The target is a type II toxin-antitoxin system VapC family toxin from Acinetobacter.

Target sequence: MTQSYVFDTNAILYALMKGVHIEKNLHSISVITEMELLSYSKLTLQDEVTLRGILSFFHCVELTQEIKQHAIWFRKNTGLKLPDSIVAATSLFCNCTLITSDKKLLNTPHIQTISFEKLYGI

Starting nanobody, numbered sequentially: QVQLQESGGGLVQPGGSLRLSCAASGRIDSDDHMSWFRQAPGKEREFVAVALGNSDSTFYADSVQGRFTVSRDDAKNTVYLQMNSLKPEDTAVYYCAIGDQFPFPSALRYWGQGTQVTVSA

Computed backbone of the complex, before any changes:
């Protein structure tokens, strides 16, 4: 009965800020989400250690050929920017609900989405 | 480049209210998050609240949840912090900031100069 989700960048940051329990190896992220979180040039060593700590609980989904094909479709047909198209494609590939607060992603066809507020009762 | 200026700080009695404003000069991406942080004497700068870009979502530190409300007006490039039921422990310099990784001060691109809020009898 335990449901797997795909987290977007803000979902990770929210979970970290609130200390939300994340069951190890249950949930997934796109490789794009990992890249976004770790790529800020001014990120301190301690902040990076913290981010890598929480990221270690997730299955990081690579940009496979199938995900690429889905992402191309999303970018062409929904107006999503490329990073969000890859995140949506990852959610579709995993058959997992995407946790996001982004308005465009919440309204994206062919994937299931849930906002932070609804999932965590805020 | 963006410059941020906070205003609305002051001295208030416990239980009182203040409304902070932070106006940005220059271009802000509507996808950028607008955040409030605070720093009490002798403490590290801590997260208070964020209004997410391209979203209706707002998030708050546990210590202010239910008492503070953050909002943004993208047409005015301004973020607001309505602070109600103020306590002495809310005394700090309040800073606004812009960036994507809202709980990490080091990852935020732009910071204001701060406005003092003092809560005392």
């Amino acid at each position: 009965m335990t449901q797997s989700y795909v987290f977007d960048t803000n979902a990770i940051l929210y979970a970290l800020m609130k200390g939300v329990h994340i069951e190890k190896n249950l949930h997934s992220i796109s490789v794009i989400t990992e890249m976004e979180l770790l790529s800020y040039s001014k990120l301190t060593l301690q902040d990076e250690v913290t981010l890598r700590g929480i990221l270690s609980f997730f299955h990081c989904v690579e940009l496979t050929q199938e995900i690429k094909q889905h992402a191309i479709w999303f970018r062409k047909n929904t107006g999503l920017k490329l990073p969000d198209s890859i995140v949506a494609a990852t959610s579709l590939f995993c058959n997992c609900t995407l946790i996001t607060s982004d308005k465009k992603l919440l309204n994206t066809p062919h994937i299931q989405t849930i906002s932070f507020e609804k999932l965590y009762g805020i | 480049q963006v410059q941020l200026q906070e205003s609305g700080g002051g001295l208030v009695q416990p239980g009182g209210s203040l409304r902070l404003s932070c106006a940005a000069s220059g271009r802000i991406d509507s996808d950028d998050h607008m955040s409030w942080f605070r720093q009490a004497p002798g403490k590290e700068r801590e997260f208070v609240a964020v209004a997410l870009g391209n979203s209706d979502s707002t998030f708050y530190a546990d210590s202010v949840q239910g008492r503070f409300t953050v909002s943004r007006d993208d047409a005015k490039n301004t973020v607001y912090l309505q602070m109600n039921s103020l306590k002495p422990e809310d005394t700090a310099v309040y800073y606004c900031a812009i960036g994507d990784q809202f709980p990490f001060p080091s990852a935020l691109r732009y910071w204001g100069q701060g406005t003092q809020v003092t809560v005392s009898a």

All structures and binding effects here are computed, not measured.

## Trial 1

The nanobody's Ala107, in CDR3, only grazes the target's Tyr40 and Leu43. What does A107P do?

Result: The variant scores far below the starting design, with no reliable binding pose. Proline restricts the backbone and may distort CDR3.

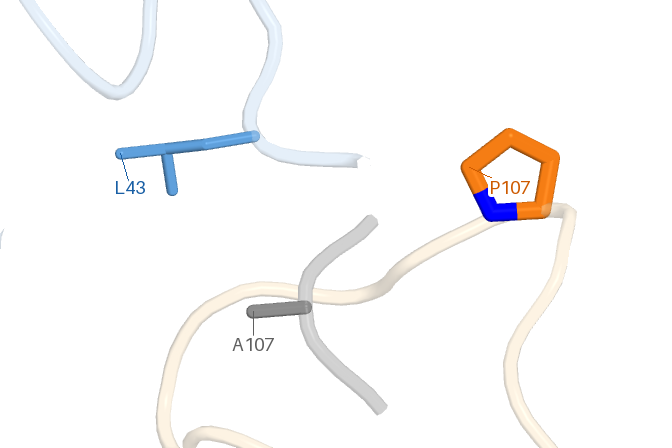
A107P overlaid on the earlier pose near target Leu43, with old side chains gray, new ones orange and target residues blue throughout the close-ups. Only one of the repeated predictions is pictured each time, with dashes for its possible hydrogen bonds; some don't hold up in repeat predictions, and the text doesn't count them.

## Trial 2

Binder Ser57 (CDR2) hydrogen-bonds to target Ser101 and Glu117. Binder Gln101 (CDR3) lies against target Leu13, Leu37 and Tyr40, and bonds to the Leu37 backbone. How does S57G/Q101N fare?

Result: It is predicted to be strongly deleterious, and its pose is uncertain. Losing the hydroxyl or shortening the amide's reach could each be responsible.

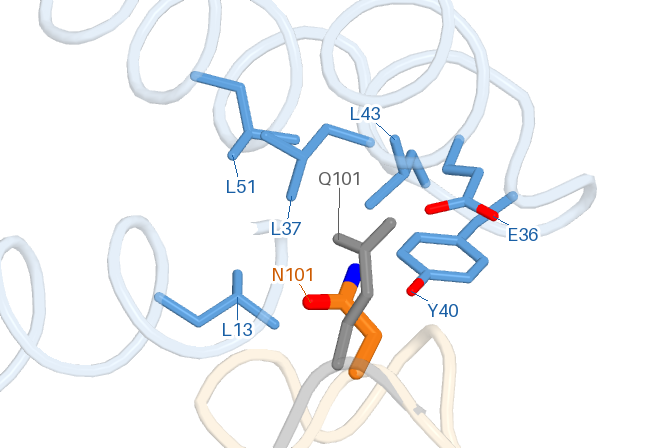
Q101N with target Leu13, Leu37 and Tyr40.

## Trial 3

Binder Phe59 (CDR2) rests on target Tyr14, Met17 and Phe116, and binder Phe104 (CDR3) on target Leu13, Leu16, Asp47 and Leu51. What follows from F59L/F104Y?

Result: This pair comes out far behind in the prediction and cannot be placed confidently. Leucine may cover less surface, or tyrosine's hydroxyl may sit poorly among leucines.

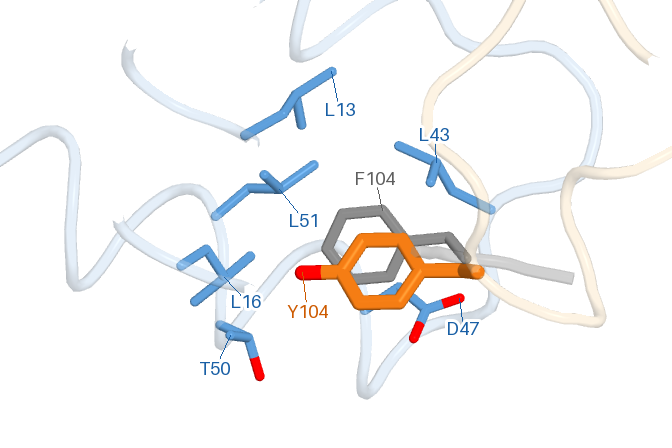
F104Y with target Leu13, Leu16, Asp47 and Leu51.

## Trial 4

Binder His33 (CDR1) hydrogen-bonds to target Asn10, while binder Phe102 (CDR3) touches target Leu13 and Met17. Does H33N/F102Y help or hurt?

Result: It is superior by the score and becomes the running best. Both new residues keep their predecessors' contacts. Binder Pro103 gains target Met17 and binder Ala107 settles against target Leu43, though binder Phe104 leaves target Leu13. CDR3 may fit better, but neither substitution can be credited alone.

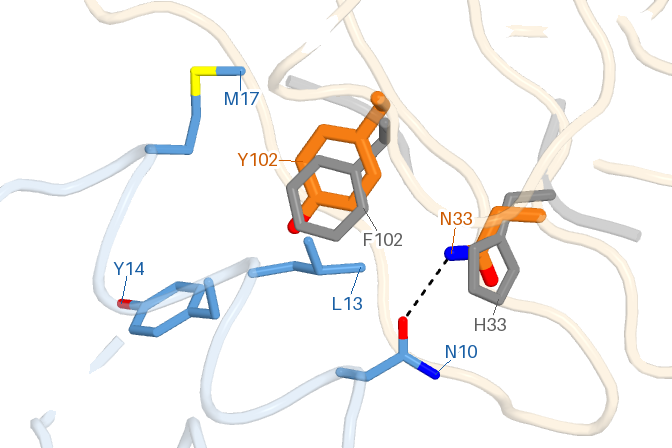
H33N/F102Y with target Asn10, Leu13 and Met17.

## Trial 5

Binder Asp56 (CDR2) lies against target Lys103 and forms a salt bridge with it. Binder Asp100 (CDR3) rests on target Tyr40. What is the effect of D56V/D100L?

Result: The change is expected to hurt greatly. Leu100 still meets the tyrosine, but Val56 holds no lasting contact. The lost charge pair is a plausible cause, though not an isolated one.

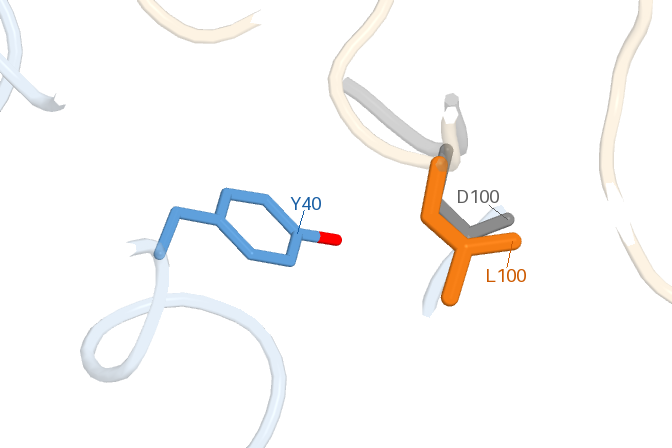
D100L beside target Tyr40.

## Trial 6

Binder Asn54 (CDR2) hydrogen-bonds to target Asp102 and pairs backbones with target Lys103. Binder Phe59 leans on target Tyr14. How does N54Y/F59D compare?

Result: It is far inferior by the score, and no dependable pose emerges. Tyrosine may crowd a close polar fit, while aspartate puts a charge where two rings met.

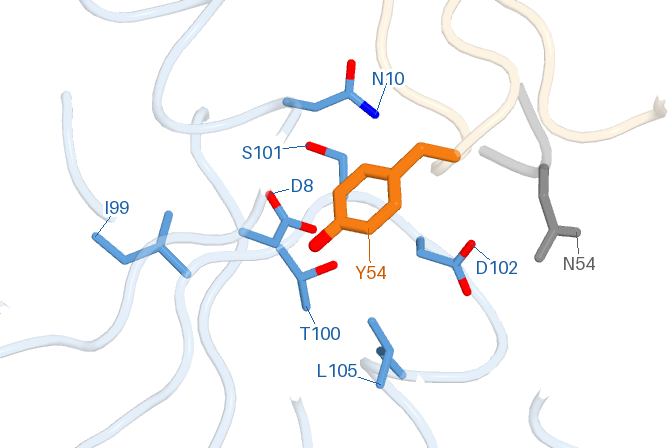
N54Y overlaid on the earlier pose near target Asn10, Ser101 and Asp102.

## Trial 7

Binder Asn33 hydrogen-bonds to target Asn10. What happens with N33K?

Result: Lysine scores below asparagine. It keeps that bond, and binder Phe59 gains target Glu117. However, binder Asp29 loses its salt bridge to target Lys81, and binder Asn54 its bond to target Asp102. The long, charged side chain may unsettle its neighbors.

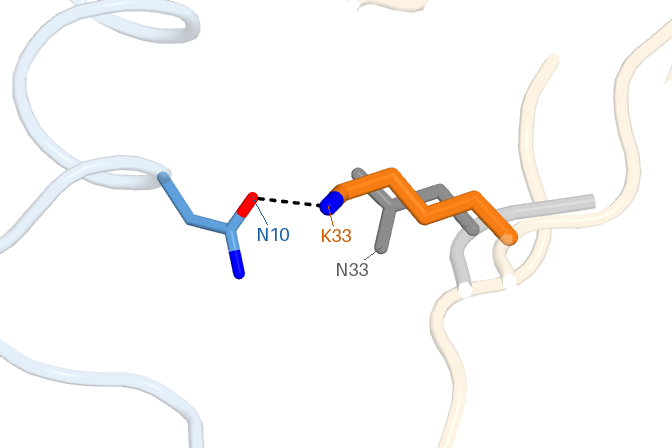
N33K beside target Asn10.

## Trial 8

In the running best, binder Gln101 rests on target Tyr40. What does Q101L bring?

Result: The substitution is predicted to be beneficial and joins the running best. Leu101 reaches target Leu13 and Leu43 as well as Tyr40. A nonpolar side chain probably suits this oily patch better than an amide, even though binder Ala107 draws back from target Leu43.

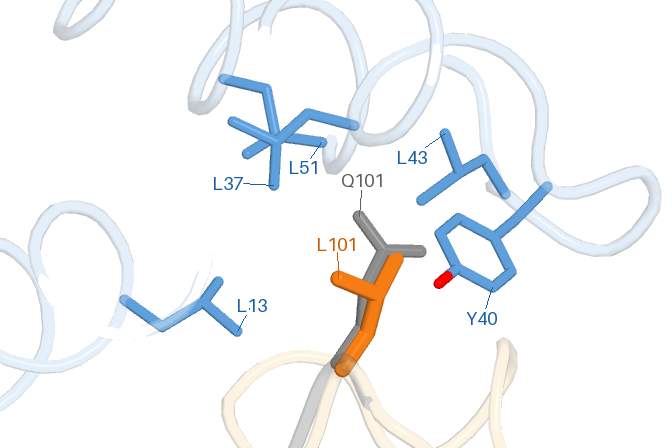
Q101L with target Leu13, Tyr40 and Leu43.

## Trial 9

Binder Asp29 (CDR1) forms a salt bridge with target Lys81, and binder Ser57 hydrogen-bonds to target Glu117. Where does D29Y/S57K land?

Result: It comes out behind in the prediction. Lys57 touches target Ser101 and makes a salt bridge with Glu117, but Tyr29 finds no stable partner. The new charge pair apparently fails to offset the lost one or the added bulk.

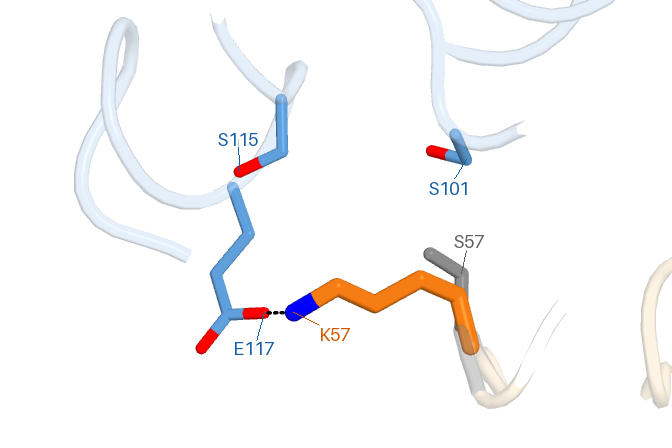
S57K with target Ser101 and Glu117.

## Trial 10

Binder Asp56 pairs with target Lys103, and binder Ser57 with target Glu117. How does D56S/S57N perform?

Result: The variant scores far below the running best. Asn57 touches and hydrogen-bonds to both target Ser101 and Glu117, while Ser56 only brushes the lysine. As in trial 5, a large drop accompanies the loss of Asp56, suggesting that its charge matters.

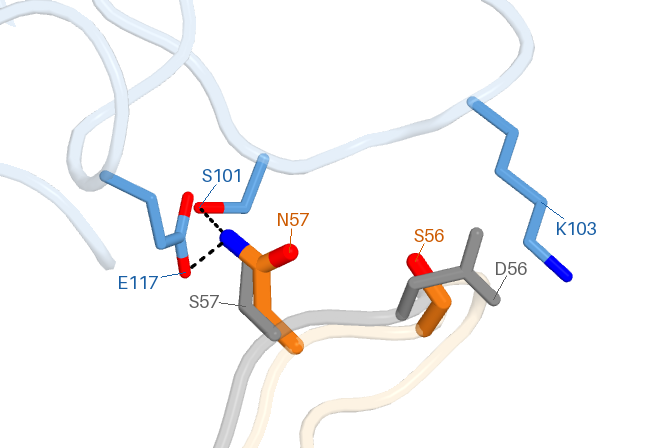
D56S/S57N with target Ser101, Lys103 and Glu117.

## Trial 11

Binder Asp29 pairs with target Lys81, and binder Leu101 sits against target Leu13, Tyr40 and Leu43. What comes of D29T/L101N?

Result: A strongly deleterious effect is predicted. Thr29 has no steady partner, and Asn101 keeps only the tyrosine. Hydrogen bonds from binder Asn33 and Asp100 also disappear. Putting an amide back in the oily patch probably contributes, alongside the lost salt bridge.

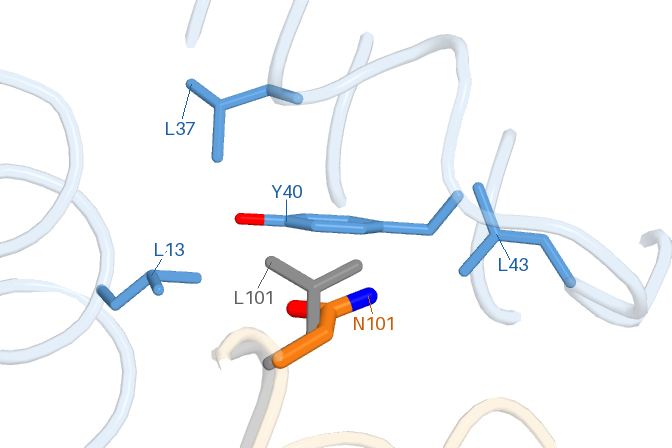
L101N with target Leu13, Tyr40 and Leu43.

## Trial 12

Binder Ser57 bonds to target Glu117, and binder Ala107 lightly touches target Lys42 and Leu43. What does S57Y/A107Y do?

Result: It falls far behind in the prediction, without a trustworthy pose. Both small residues become bulky rings, and either site may lack the room.

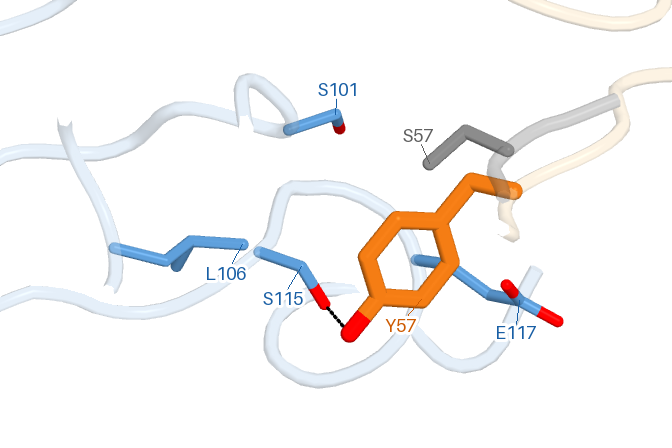
S57Y with target Ser101 and Glu117.

## Trial 13

Binder Asn54 hydrogen-bonds to target Asp102 and to the backbone of target Lys103. What is the effect of N54D?

Result: Aspartate is inferior by the score. It loses both bonds and takes up target Asn10, which binder Asn33 releases. Its negative charge lies close to target Asp102, and since the shape hardly changes, repulsion is the likely reason.

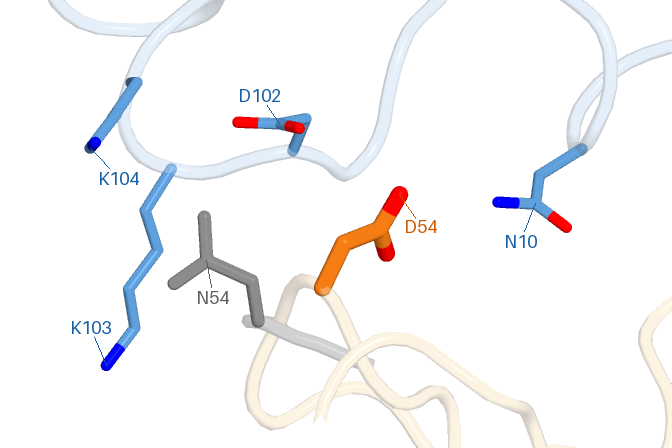
N54D with target Asn10, Asp102 and Lys103.

## Trial 14

Binder Ser57 bonds to target Glu117, while binder Phe104 contacts target Leu16, Asp47, Thr50 and Leu51. How does S57Y/F104Y fare?

Result: The pair is expected to hurt. Tyr57 lies against target Ser101 and Glu117 without the hydrogen bond, and Tyr104 loses target Thr50. Either could explain the drop. Because Tyr57 allows a pose here, the larger setback in trial 12 may owe more to A107Y.

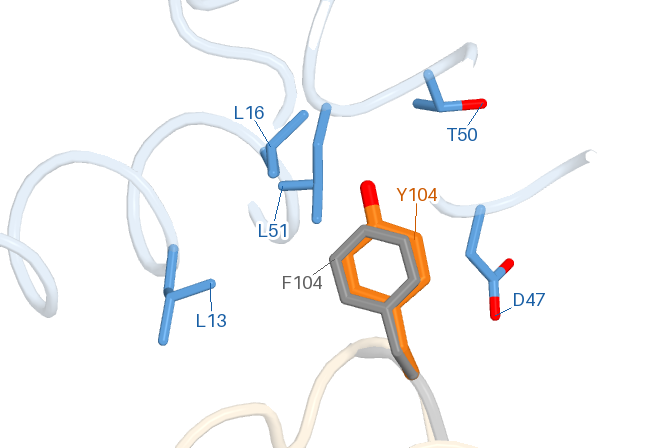
F104Y with target Leu16, Asp47, Thr50 and Leu51.

## Trial 15

Binder Pro103, in CDR3, sits on target Leu13 and Met17. What does P103L do?

Result: It is predicted to be about neutral and is not kept. Leu103 adds target Leu16, and binder Phe104 and Ala107 gain target Leu13 and Tyr40, respectively. Meanwhile, binder Leu101 leaves target Leu43 and binder Tyr102 leaves target Met17, so the changes may cancel.

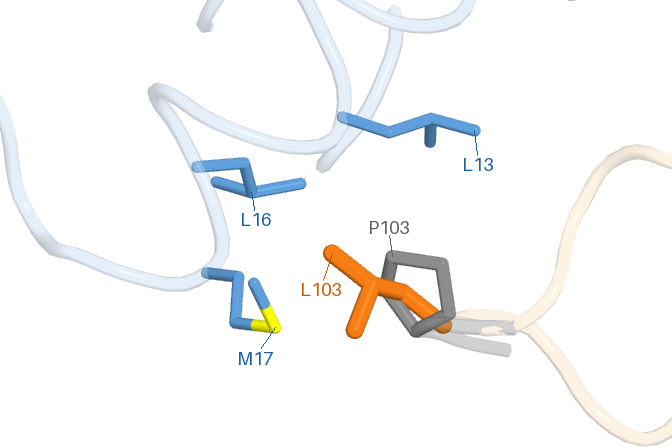
P103L with target Leu13, Leu16 and Met17.

## Trial 16

Binder Asn54 bonds to target Asp102 and the Lys103 backbone. Binder Leu101 touches target Leu13, Tyr40 and Leu43. How does N54H/L101I compare?

Result: This variant is far inferior by the score. His54 keeps the backbone pairing but loses Asp102, and Ile101 loses Leu43. Each preserves some of the old chemistry in a different shape, and either may fit less well.

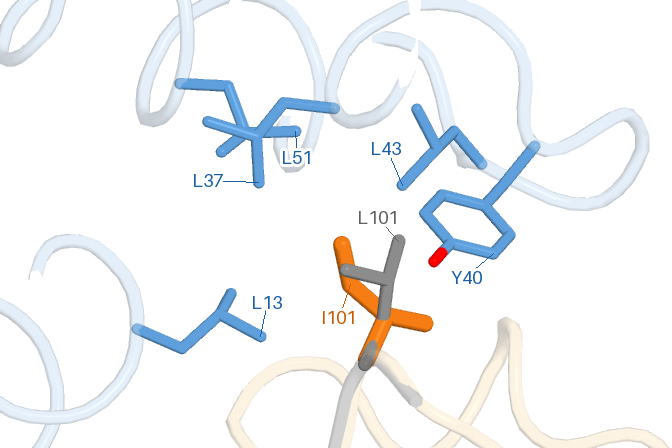
L101I with target Leu13, Tyr40 and Leu43.

## Trial 17

Binder Pro103 rests on target Leu13 and Met17, and binder Leu108 (CDR3) just skims target Lys42. What follows from P103L/L108M?

Result: The combination scores above the running best and replaces it. Leu103 again adds target Leu16. Binder Leu101 trades target Leu43 for Leu37, binder Tyr102 bonds to the backbone of target Tyr14, and binder Phe104 regains target Leu13. Since P103L alone was about neutral, L108M appears to make the difference, at least alongside Leu103. Met108 has no lasting target contact, so its role is unexplained and perhaps indirect.

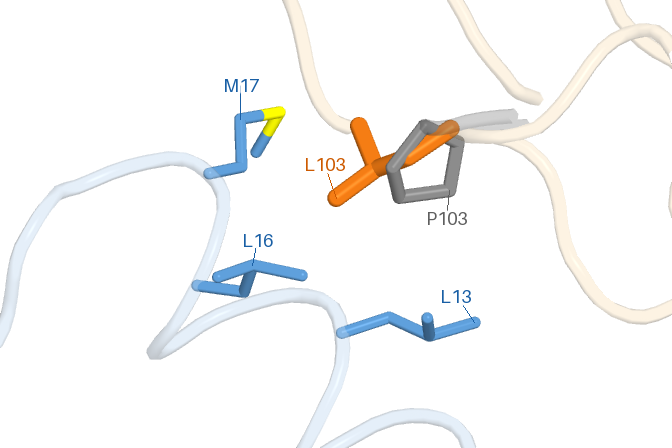
P103L with target Leu13, Leu16 and Met17.

## Trial 18

Binder Leu101 touches target Leu13, Leu37 and Tyr40, and binder Leu103 touches target Leu13, Leu16 and Met17. What does L101I/L103I do?

Result: It comes out behind in the prediction. The isoleucines keep the same partners, and binder Ser57 gains a bond to target Ser101. However, binder Asn33 loses target Asn10 and binder Phe104 loses target Leu13. Branching nearer the backbone may shift the loop.

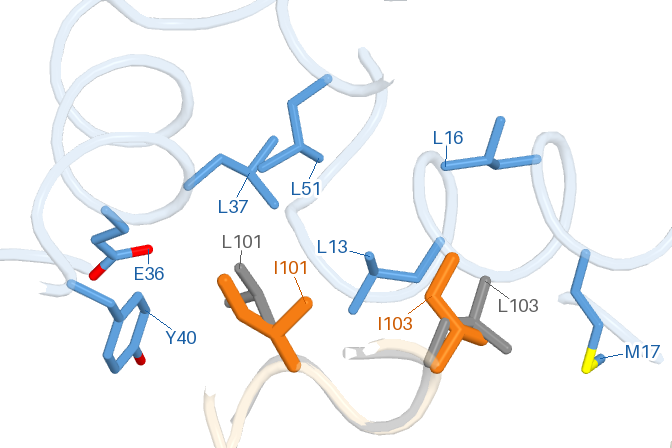
L101I/L103I with target Leu13, Leu16, Leu37 and Tyr40.

## What the predictions favor

The best design overall comes from trial 17 and carries H33N/Q101L/F102Y/P103L/L108M. It scores far above the start, and its interface is modelled with confidence.

Final sequence: QVQLQESGGGLVQPGGSLRLSCAASGRIDSDDNMSWFRQAPGKEREFVAVALGNSDSTFYADSVQGRFTVSRDDAKNTVYLQMNSLKPEDTAVYYCAIGDLYLFPSAMRYWGQGTQVTVSA

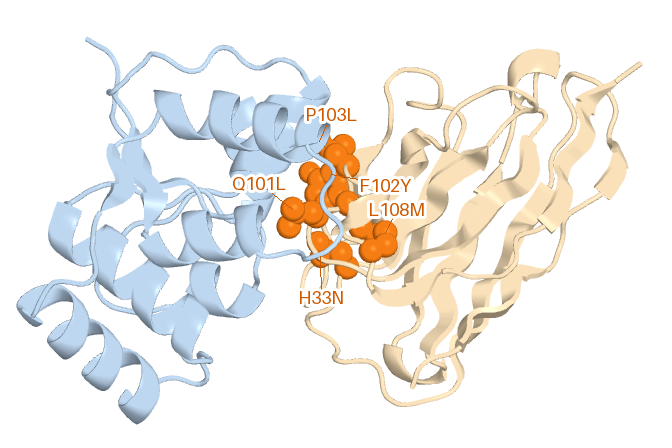
The final complex, with the target pale blue, the binder pale orange and side chains that differ from the start as orange spheres.

The predictions favor a hydrophobic CDR3 against the target's helical patch of Leu13, Leu16, Met17, Leu37 and Leu51 and the adjoining Tyr40. Leucine at binder position 101 has the most direct support. Beside it sit Tyr102, leucine or proline at 103, and Phe104, with Met108 favored in combination with Leu103. Binder Phe59 adds a ring against target Tyr14, Met17 and Phe116.

Around this core, the models favor compact polar side chains: binder Asn33 for target Asn10, binder Asn54 for target Asp102, and binder Ser57 for target Glu117. Acidic residues meet the target's lysines, with binder Asp29 and Asp31 at Lys81, Asp56 at Lys103, and Asp62 at Lys18, though Asp31 and Asp62 were never varied.

On the binder, the predictions argue against lysine at 33, a negative charge at 54 and proline at 107. Evidence from paired substitutions also discourages removing Asp29 or Asp56, replacing Ser57, Phe59 or Phe104, enlarging 54 or 107, and using asparagine or isoleucine at 101. Extra contacts alone do not ensure better predicted binding, especially when they come at the cost of existing ones.